Sequence edits to a nanobody against a bacterial DUF5071 domain-containing protein

The nanobody covers a patch of helices and loops on a bacterial DUF5071 domain-containing protein. Tryptophans and other nonpolar side chains lie among lysines and acidic residues on this surface.

Target sequence: MRNKSIILPKDKFDLEICKNLQNLSDELFLEVTSELLTWLQDGNWPIFPEIIKLFIAKQDIAMDEISKVFNTNNVIWQYWILSELYPRLTAKNKMLINKQLEKFFNKLSLKEEKDEDDMNVIELLPFILNKKI

Starting nanobody: QVQLVESGGGLAKPGGSLRLSCVATGTIFKGRDMGWYRQAPGKDRELVAEILSGGRTVYADSVKGRFTISRDDAKNAVYLQMSDLKSEDTAVYYCNIEVRPSRTTRGDVTNYWGQGTRVTVSS

Here is the predicted structure of the unmutated complex.
């Protein structure tokens, strides 16, 4: 049996490719999860809404890769995940990542030199994580 | 106001190399999508290479393996290293940057373009 070739977007404008990805099997999605997740680094890319839709639909098998975003230094990527994907996660999947997000929030809050992007994430996280402030 | 200045164009022989530079004033390049486009006589402007926020690069098939885009955010500069030049690479090359009010806000993007730098490849 030949391995299926998966056609991935190469450019932020490859919208039709991303619409076709909504039909990926779970097995094929797992092969390309990390590559596709990088297209959530900028909410203004035309393909961003289709990639968000895909991750919402596949969330049960994507949480390990989603959590790895918070081990990177890309605060803008983290912002878009928190603002556009996290609210669409099920309670079960939120529970899988909440402890890591709490540690992430504490680390970011203690950073000595914060820029505007850091502050956007810091201001967002309490509303996302819980009401116990 | 954003201004982009390209440089490094000129005359090259087939197989030669040129390095294009683009420097911005009025904005910073960090966190922005930037690119090089070209327009040959009688043709539409086409993408040559792009470097996205986060560092991903995109190349037109016609230049893949021969051209390399890079950026230096400390100098507010984006570069196009062109190698193995061919006559079909003859064009005016334009630098482009997409600017938004904030990197964490959805909104209209504004595209800024330089005046262009000419590249001519002929024997």
């Amino acid at each position: 049996m030949r391995n299926k070739s998966i056609i991935l977007p190469k450019d932020k404008f490859d919208l039709e490719i991303c619409k076709n990805l909504q039909n990926l099997s779970d097995e094929l999605f797992l092969e390309v999860t990390s590559e596709l997740l990088t297209w959530l680094q900028d909410g203004n890319w035309p393909i961003f809404p289709e990639i968000i839709k895909l991750f919402i639909a596949k969330q049960d098998i994507a949480m390990d890769e989603i959590s790895k975003v918070f081990n990177t230094n890309n605060v803008i990527w983290q912002y878009w995940i928190l603002s556009e994907l996290y609210p669409r996660l099920t309670a079960k999947n939120k529970m899988l990542i909440n402890k890591q997000l709490e540690k992430f929030f504490n680390k970011l809050s203690l950073k000595e030199e914060k820029d505007e992007d850091d502050m956007n994430v810091i201001e967002l996280l309490p509303f996302i994580l819980n009401k116990k402030i | 106001q954003v201004q982009l200045v390209e440089s490094g164009g000129g005359l090259a022989k087939p197989g030669g190399s040129l390095r294009l530079s683009c420097v911005a004033t009025g904005t910073i390049f960090k966190g922005r999508d930037m690119g090089w486009y070209r327009q040959a006589p009688g043709k539409d402007r086409e993408l040559v290479a792009e470097i996205l926020s986060g560092g991903r690069t995109v190349y037109a098939d016609s230049v893949k393996g021969r051209f390399t885009i890079s950026r230096d955010d400390a100098k507010n500069a984006v570069y196009l290293q062109m190698s193995d030049l061919k006559s079909e690479d003859t064009a005016v090359y334009y630098c482009n940057i997409e600017v938004r009010p904030s990197r964490t806000t959805r909104g209209d993007v504004t595209n800024y373009w330089g005046q262009g730098t000419r590249v001519t490849v002929s024997s």

Numbering is sequential along each chain rather than by an antibody scheme. Initially, binder D33, E50 and E98 form salt bridges with target K12, CDR2 lies against target W39 and W45, and CDR3 reaches target N44, Y79 and N120. All structures and binding changes are computational predictions, not measurements. Each candidate carries binder edits to the parent sequence, the best design so far, and is compared with it.

1. S53->T, G54->M and V58->I alter CDR2, where S53 and G54 graze the target around Q41 and V58 rests on target D11. The candidate ranks lower. M54 now meets target Q41 and I58 keeps the D11 contact, so the contacts do not explain the loss.

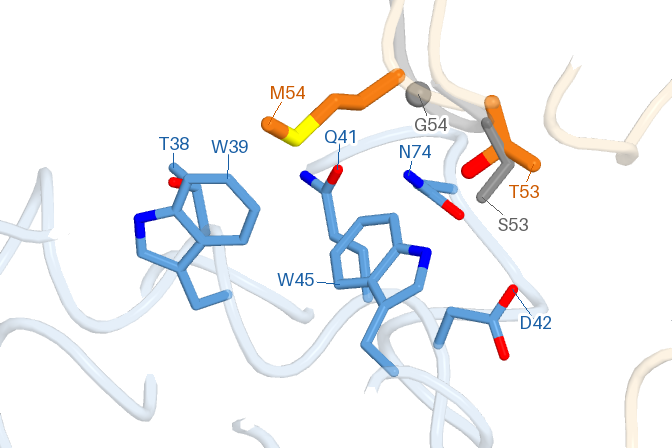
G54->M and S53->T near target Q41, D42 and W45, with old side chains gray, new ones orange and target residues blue. These views use one predicted model apiece and draw its polar contacts as dashes; only those that persist from model to model count as bonds in the text.

2. T104->S and T105->S trim CDR3, where T104 touches and hydrogen-bonds to target Y79 and N120, and T105 makes a backbone hydrogen bond with target N44. The ranking is essentially unchanged, and the parent sequence stays. S104 preserves the contacts, while S105 loses its bond. New salt bridges from binder K30 and R103 to target D117 and E116 may compensate.

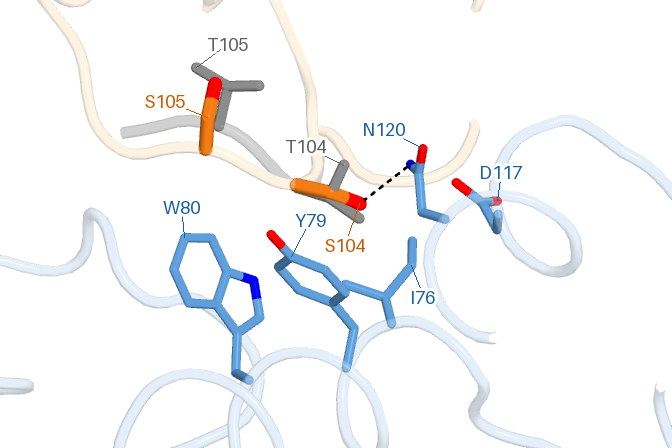
T104->S and T105->S beside target Y79, W80 and N120.

3. L52->Q and R56->N in CDR2 accompany S102->Y in CDR3. L52 sits against target K12, W39 and W45, R56 engages target E35, T38 and W39, and S102 brushes target N120. The predicted loss is large. No reliable complex emerges, possibly because two polar amides cover the tryptophans poorly, although the bulky tyrosine may contribute.

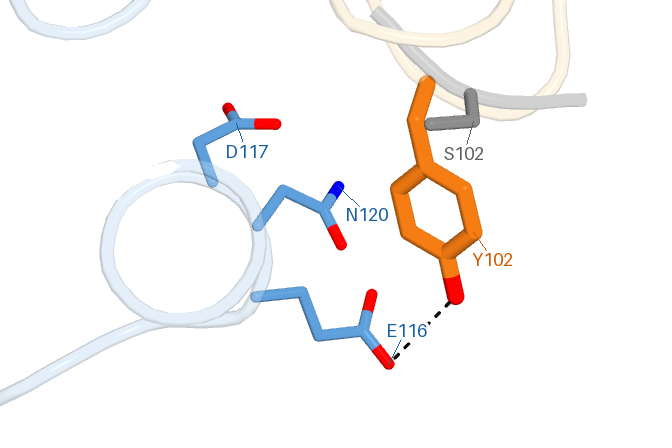
S102->Y near target E116, D117 and N120.

4. E50->D and R56->K conserve charge at CDR2 positions that pair with target K12 and E35, respectively. The candidate scores about level with the parent sequence and is not retained. Both salt bridges disappear, but K56 still contacts target T38 and W39. Binder V58 gains target W39 and framework D61 pairs with target K10, perhaps offsetting the losses.

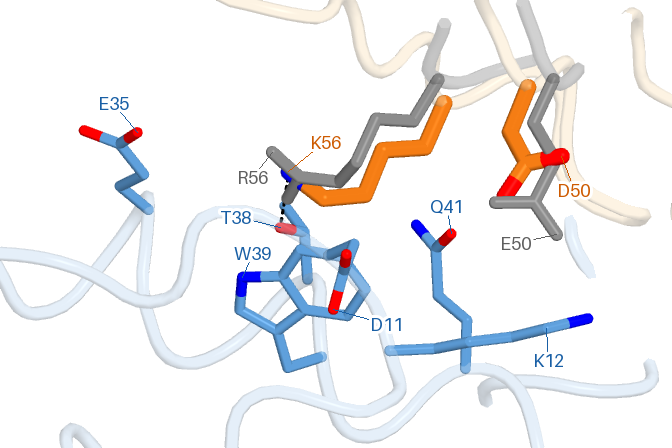
R56->K and E50->D with target K12, E35, T38 and W39.

5. S53->I, R56->Y and T104->D replace a serine skimming target D42 and W45, the arginine paired with target E35, and the threonine bonded to target Y79 and N120. This combination ranks worse. The binder shifts, and although I53 settles against target D42 and W45, Y56 keeps only target W39 and D104 scarcely reaches Y79. The lost bonds probably outweigh the added packing.

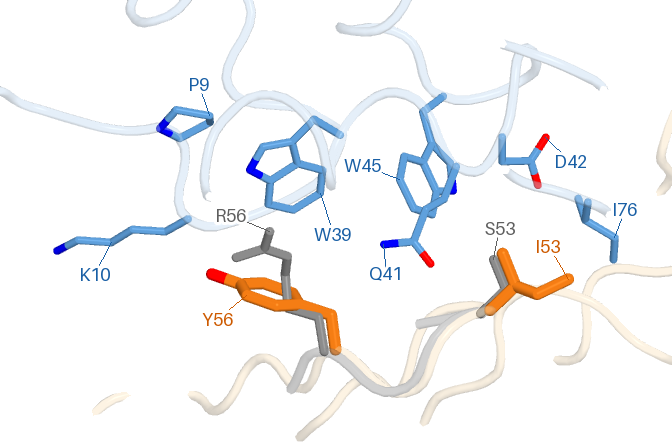
R56->Y and S53->I near target W39, D42 and W45.

6. L52->Y and R103->K change the leucine against target K12, W39 and W45 and the CDR3 arginine contacting target I76, W80 and D117. The result is a predicted gain, and both edits enter the parent sequence. Y52 keeps leucine's partners, adds target D11 and hydrogen-bonds to the K12 backbone. K103 retains only the D117 salt bridge, and binder K30 gains one to the same residue. Tyrosine's combination of ring and hydroxyl is the likelier cause, though neither edit is tested alone.

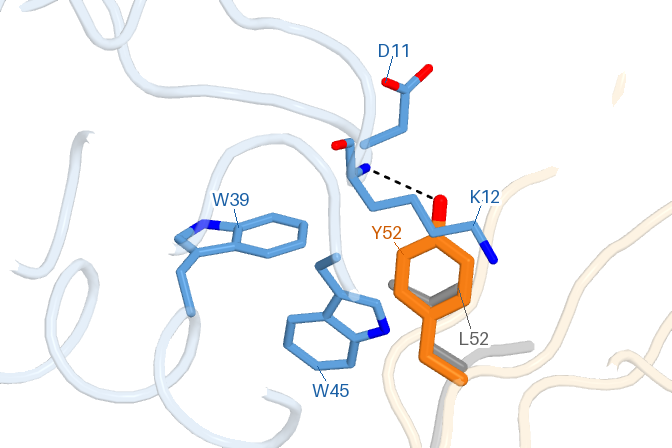
L52->Y among target D11, K12, W39 and W45.

7. D33->Q in CDR1 is combined with S53->Y and G54->D. D33 pairs with target K12 and hydrogen-bonds to target W45, despite lying near the like-charged target D42; the other two make only glancing contact. The candidate scores far below the parent sequence. Its placement is uncertain, plausibly because glutamine cannot supply the salt bridge or because the larger CDR2 residues fit poorly.

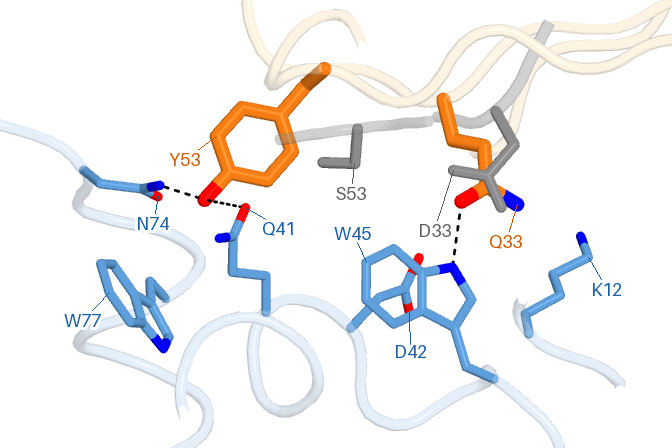
D33->Q and S53->Y near target K12, D42 and W45.

8. D33->M and R106->T remove that same partner of target K12 and a CDR3 arginine that lies on target G43 and P49, bonding to the G43 backbone. A large predicted loss follows, with no dependable binding geometry. Methionine lacks aspartate's charge and threonine lacks arginine's reach, so either could be responsible.

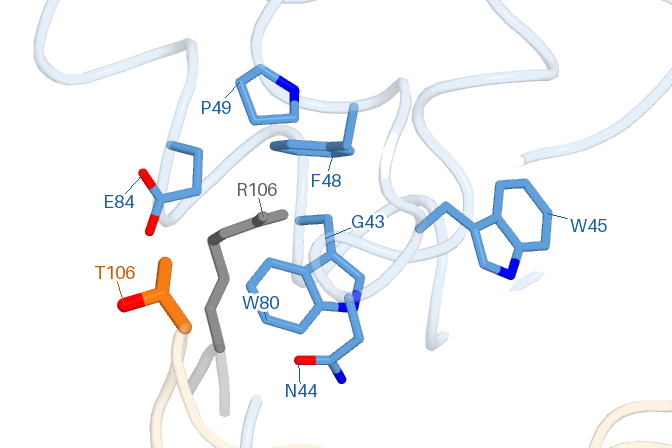
R106->T beside target G43, P49, W80 and E84.

9. D33->N, M34->L and Y52->L affect two residues contacting target K12 and W45, plus CDR1 M34, which has no stable target contact. The candidate ranks far lower and cannot be placed reliably. Asparagine keeps aspartate's shape, which hints that charge matters at position 33, but the simultaneous edits, including loss of the tyrosine, confound that reading.

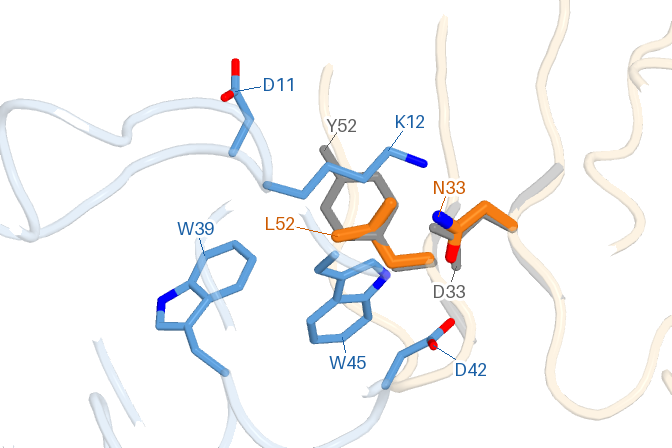
Y52->L and D33->N overlaid on the parent pose, with target K12, W39 and W45.

10. Y52->P and G54->L replace the ring covering target W39 and W45 and a glycine just reaching target Q41 and N74. The pair ranks much worse. With no trustworthy complex to inspect, a reasonable inference is that proline sacrifices the ring's contacts while both edits restrict the CDR2 backbone.

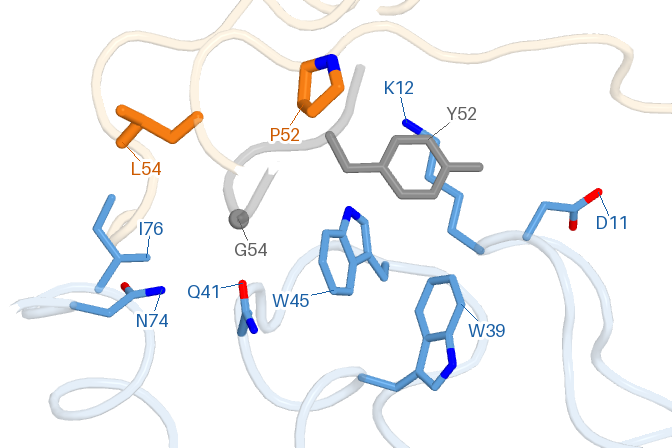
Y52->P and G54->L near target K12, W39, Q41 and W45.

11. V99->K and T104->I lie in CDR3, where V99 has no lasting target contact and T104 rests on target Y79 and N120. The candidate scores above the parent sequence and replaces it. I104 nestles among target I76, Y79, W80 and N120, with backbone hydrogen bonds to Y79 and N120. Binder S102 also bonds to N120, and binder R100 takes over target D117 from K103. Better nonpolar packing probably helps, although K99, itself without steady contact, could act indirectly.

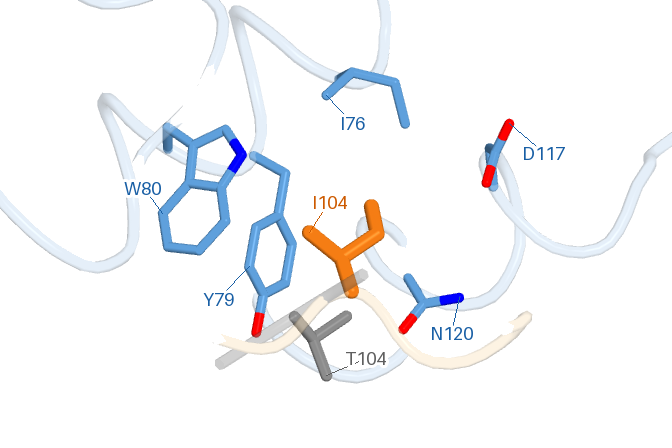
T104->I among target I76, Y79, W80 and N120.

12. V58->E, R100->N and S102->L change residues that respectively contact target D11, target I76 and D117, and target E116 and N120. The predicted loss is large, and the binding arrangement is unresolved. Adding an acid beside D11 while removing a positive charge near D117 is likely to be electrostatically unfavorable.

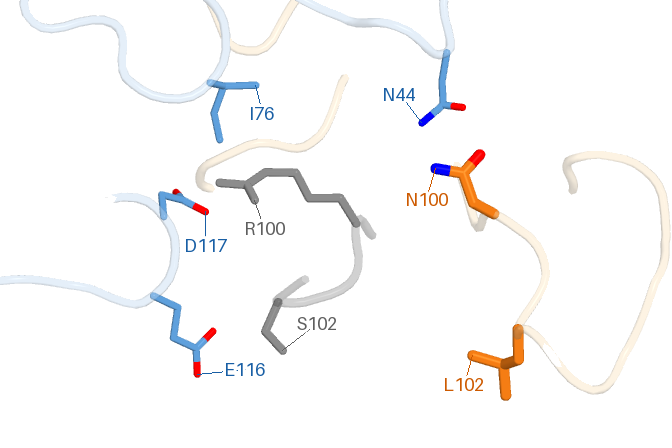
S102->L and R100->N overlaid on the parent pose, with target I76, E116 and D117.

13. R32->F and Y52->W replace a CDR1 arginine that pairs with target D42 and touches target N44, and the tyrosine bonded to the target K12 backbone. This candidate scores far below the parent sequence, yielding no convincing complex. Phenylalanine cannot form the salt bridge, and tryptophan may be too bulky for the tyrosine's site.

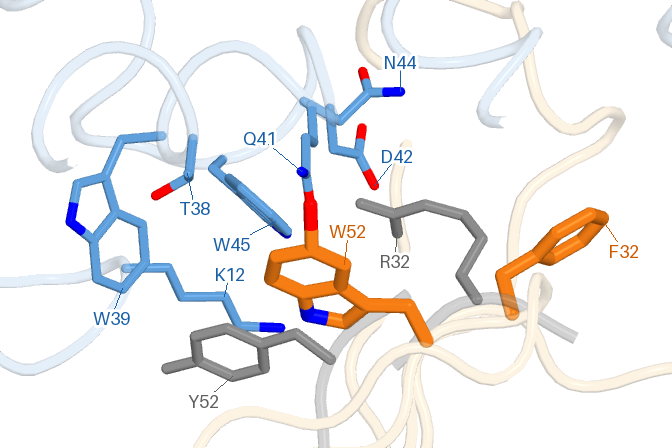
Y52->W and R32->F near target K12, W39, D42 and N44.

14. R56->I and I104->T exchange the arginine at target E35, T38 and W39 and the isoleucine at target I76, Y79, W80 and N120. The candidate ranks lower. I56 lies on target T38, W39 and W45 without the E35 salt bridge, while T104 loses I76 and W80. The thinner CDR3 packing may explain the decline, consistent with candidate 11, but the edits are not separated.

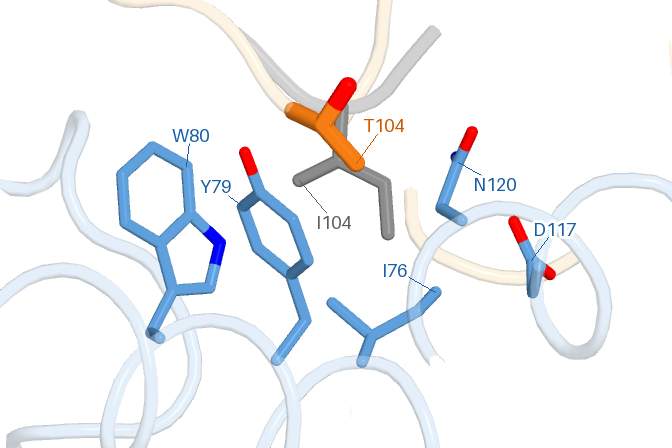
I104->T beside target I76, Y79, W80 and N120.

15. Y52->N, I104->A and R106->K shrink the residues against target W39 and W45, target Y79 and N120, and, in this parent sequence, target W80 and E84. The candidate ranks far worse. No pose is predicted with confidence, probably because both CDR2 and CDR3 give up contact surface at once.

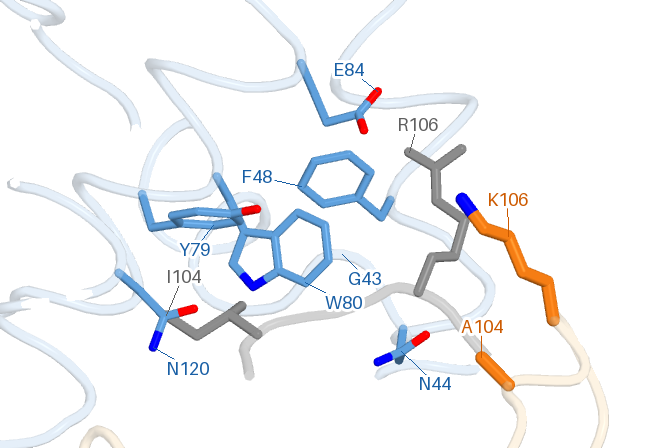
I104->A and R106->K overlaid on the parent pose, with target Y79, W80 and E84.

16. I28->T in CDR1 and D108->P in CDR3 accompany R56->I. Only R56 has steady target contacts, with E35, T38 and W39. The candidate ranks higher, and all three edits are carried forward. I56 again covers target T38, W39 and W45. Binder K30 gains target I76, R100 moves from target D117 to D42 and N44, and E50 loses target K12. Because I56 also appears in the lower-ranking candidate 14, any benefit seems to depend on context, such as keeping I104 or stiffening CDR3 with proline.

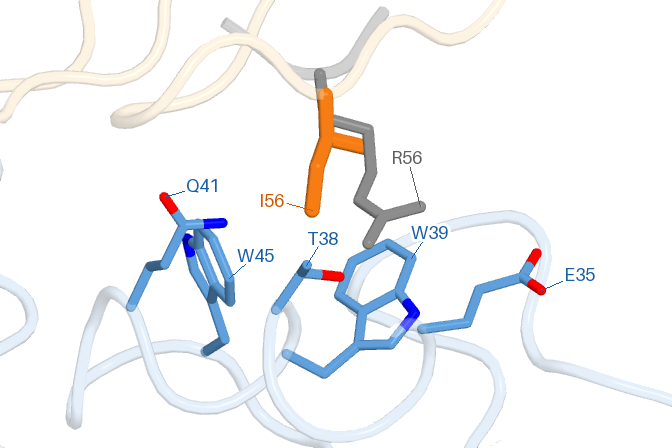
R56->I with target E35, T38, W39 and W45.

17. M34->L, Y52->L and I56->R alter a residue without stable target contact and return two residues on target W39 and W45 to their starting identities. The outcome is a large predicted loss. Binder R56 and E50 regain salt bridges to target E35 and K12, but L52 loses target D11 and the K12 backbone bond, and position 56 loses W45. Those contacts may be worth more than the restored charge pairs, although an indirect effect of L34 remains possible.

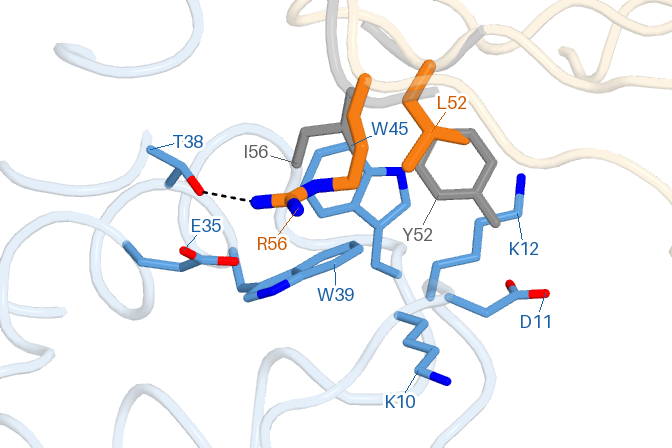
Y52->L and I56->R near target K12, E35, W39 and W45.

Candidate 16 is the best design overall, ranking far above the start with a confidently predicted interface. It carries I28->T, L52->Y, R56->I, V99->K, R103->K, T104->I and D108->P.

Final nanobody: QVQLVESGGGLAKPGGSLRLSCVATGTTFKGRDMGWYRQAPGKDRELVAEIYSGGITVYADSVKGRFTISRDDAKNAVYLQMSDLKSEDTAVYYCNIEKRPSKITRGPVTNYWGQGTRVTVSS

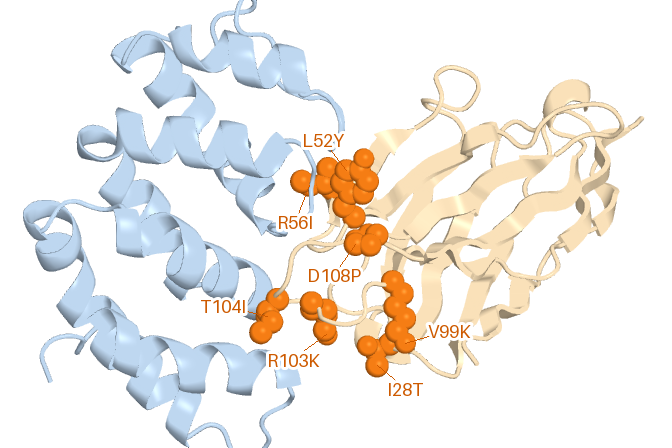
The final complex, with the target pale blue, the binder pale orange and side chains that differ from the start shown as orange spheres.

The predictions favor a binder that surrounds target K12 and covers the neighboring W39 and W45. This calls for acids at binder positions 33 and 98, tyrosine at 52 for packing and a hydrogen bond to the target backbone, and an uncharged residue such as valine at 58. Isoleucine suits position 56 in the final combination, where the salt bridges from positions 50 and 56 appear dispensable. In CDR3, the predictions favor isoleucine at 104 against target Y79 and N120, with arginine at 106 over target G43 and P49. Basic binder residues at 30, 100 and 103 complement the acidic target residues D42, D115 and D117.

The predictions disfavor combinations that neutralize binder D33, replace Y52, remove the charge of R32 or R100, enlarge G54, or put an acid at 58 or 104. Every candidate carries several edits, so these preferences for individual positions remain inferences.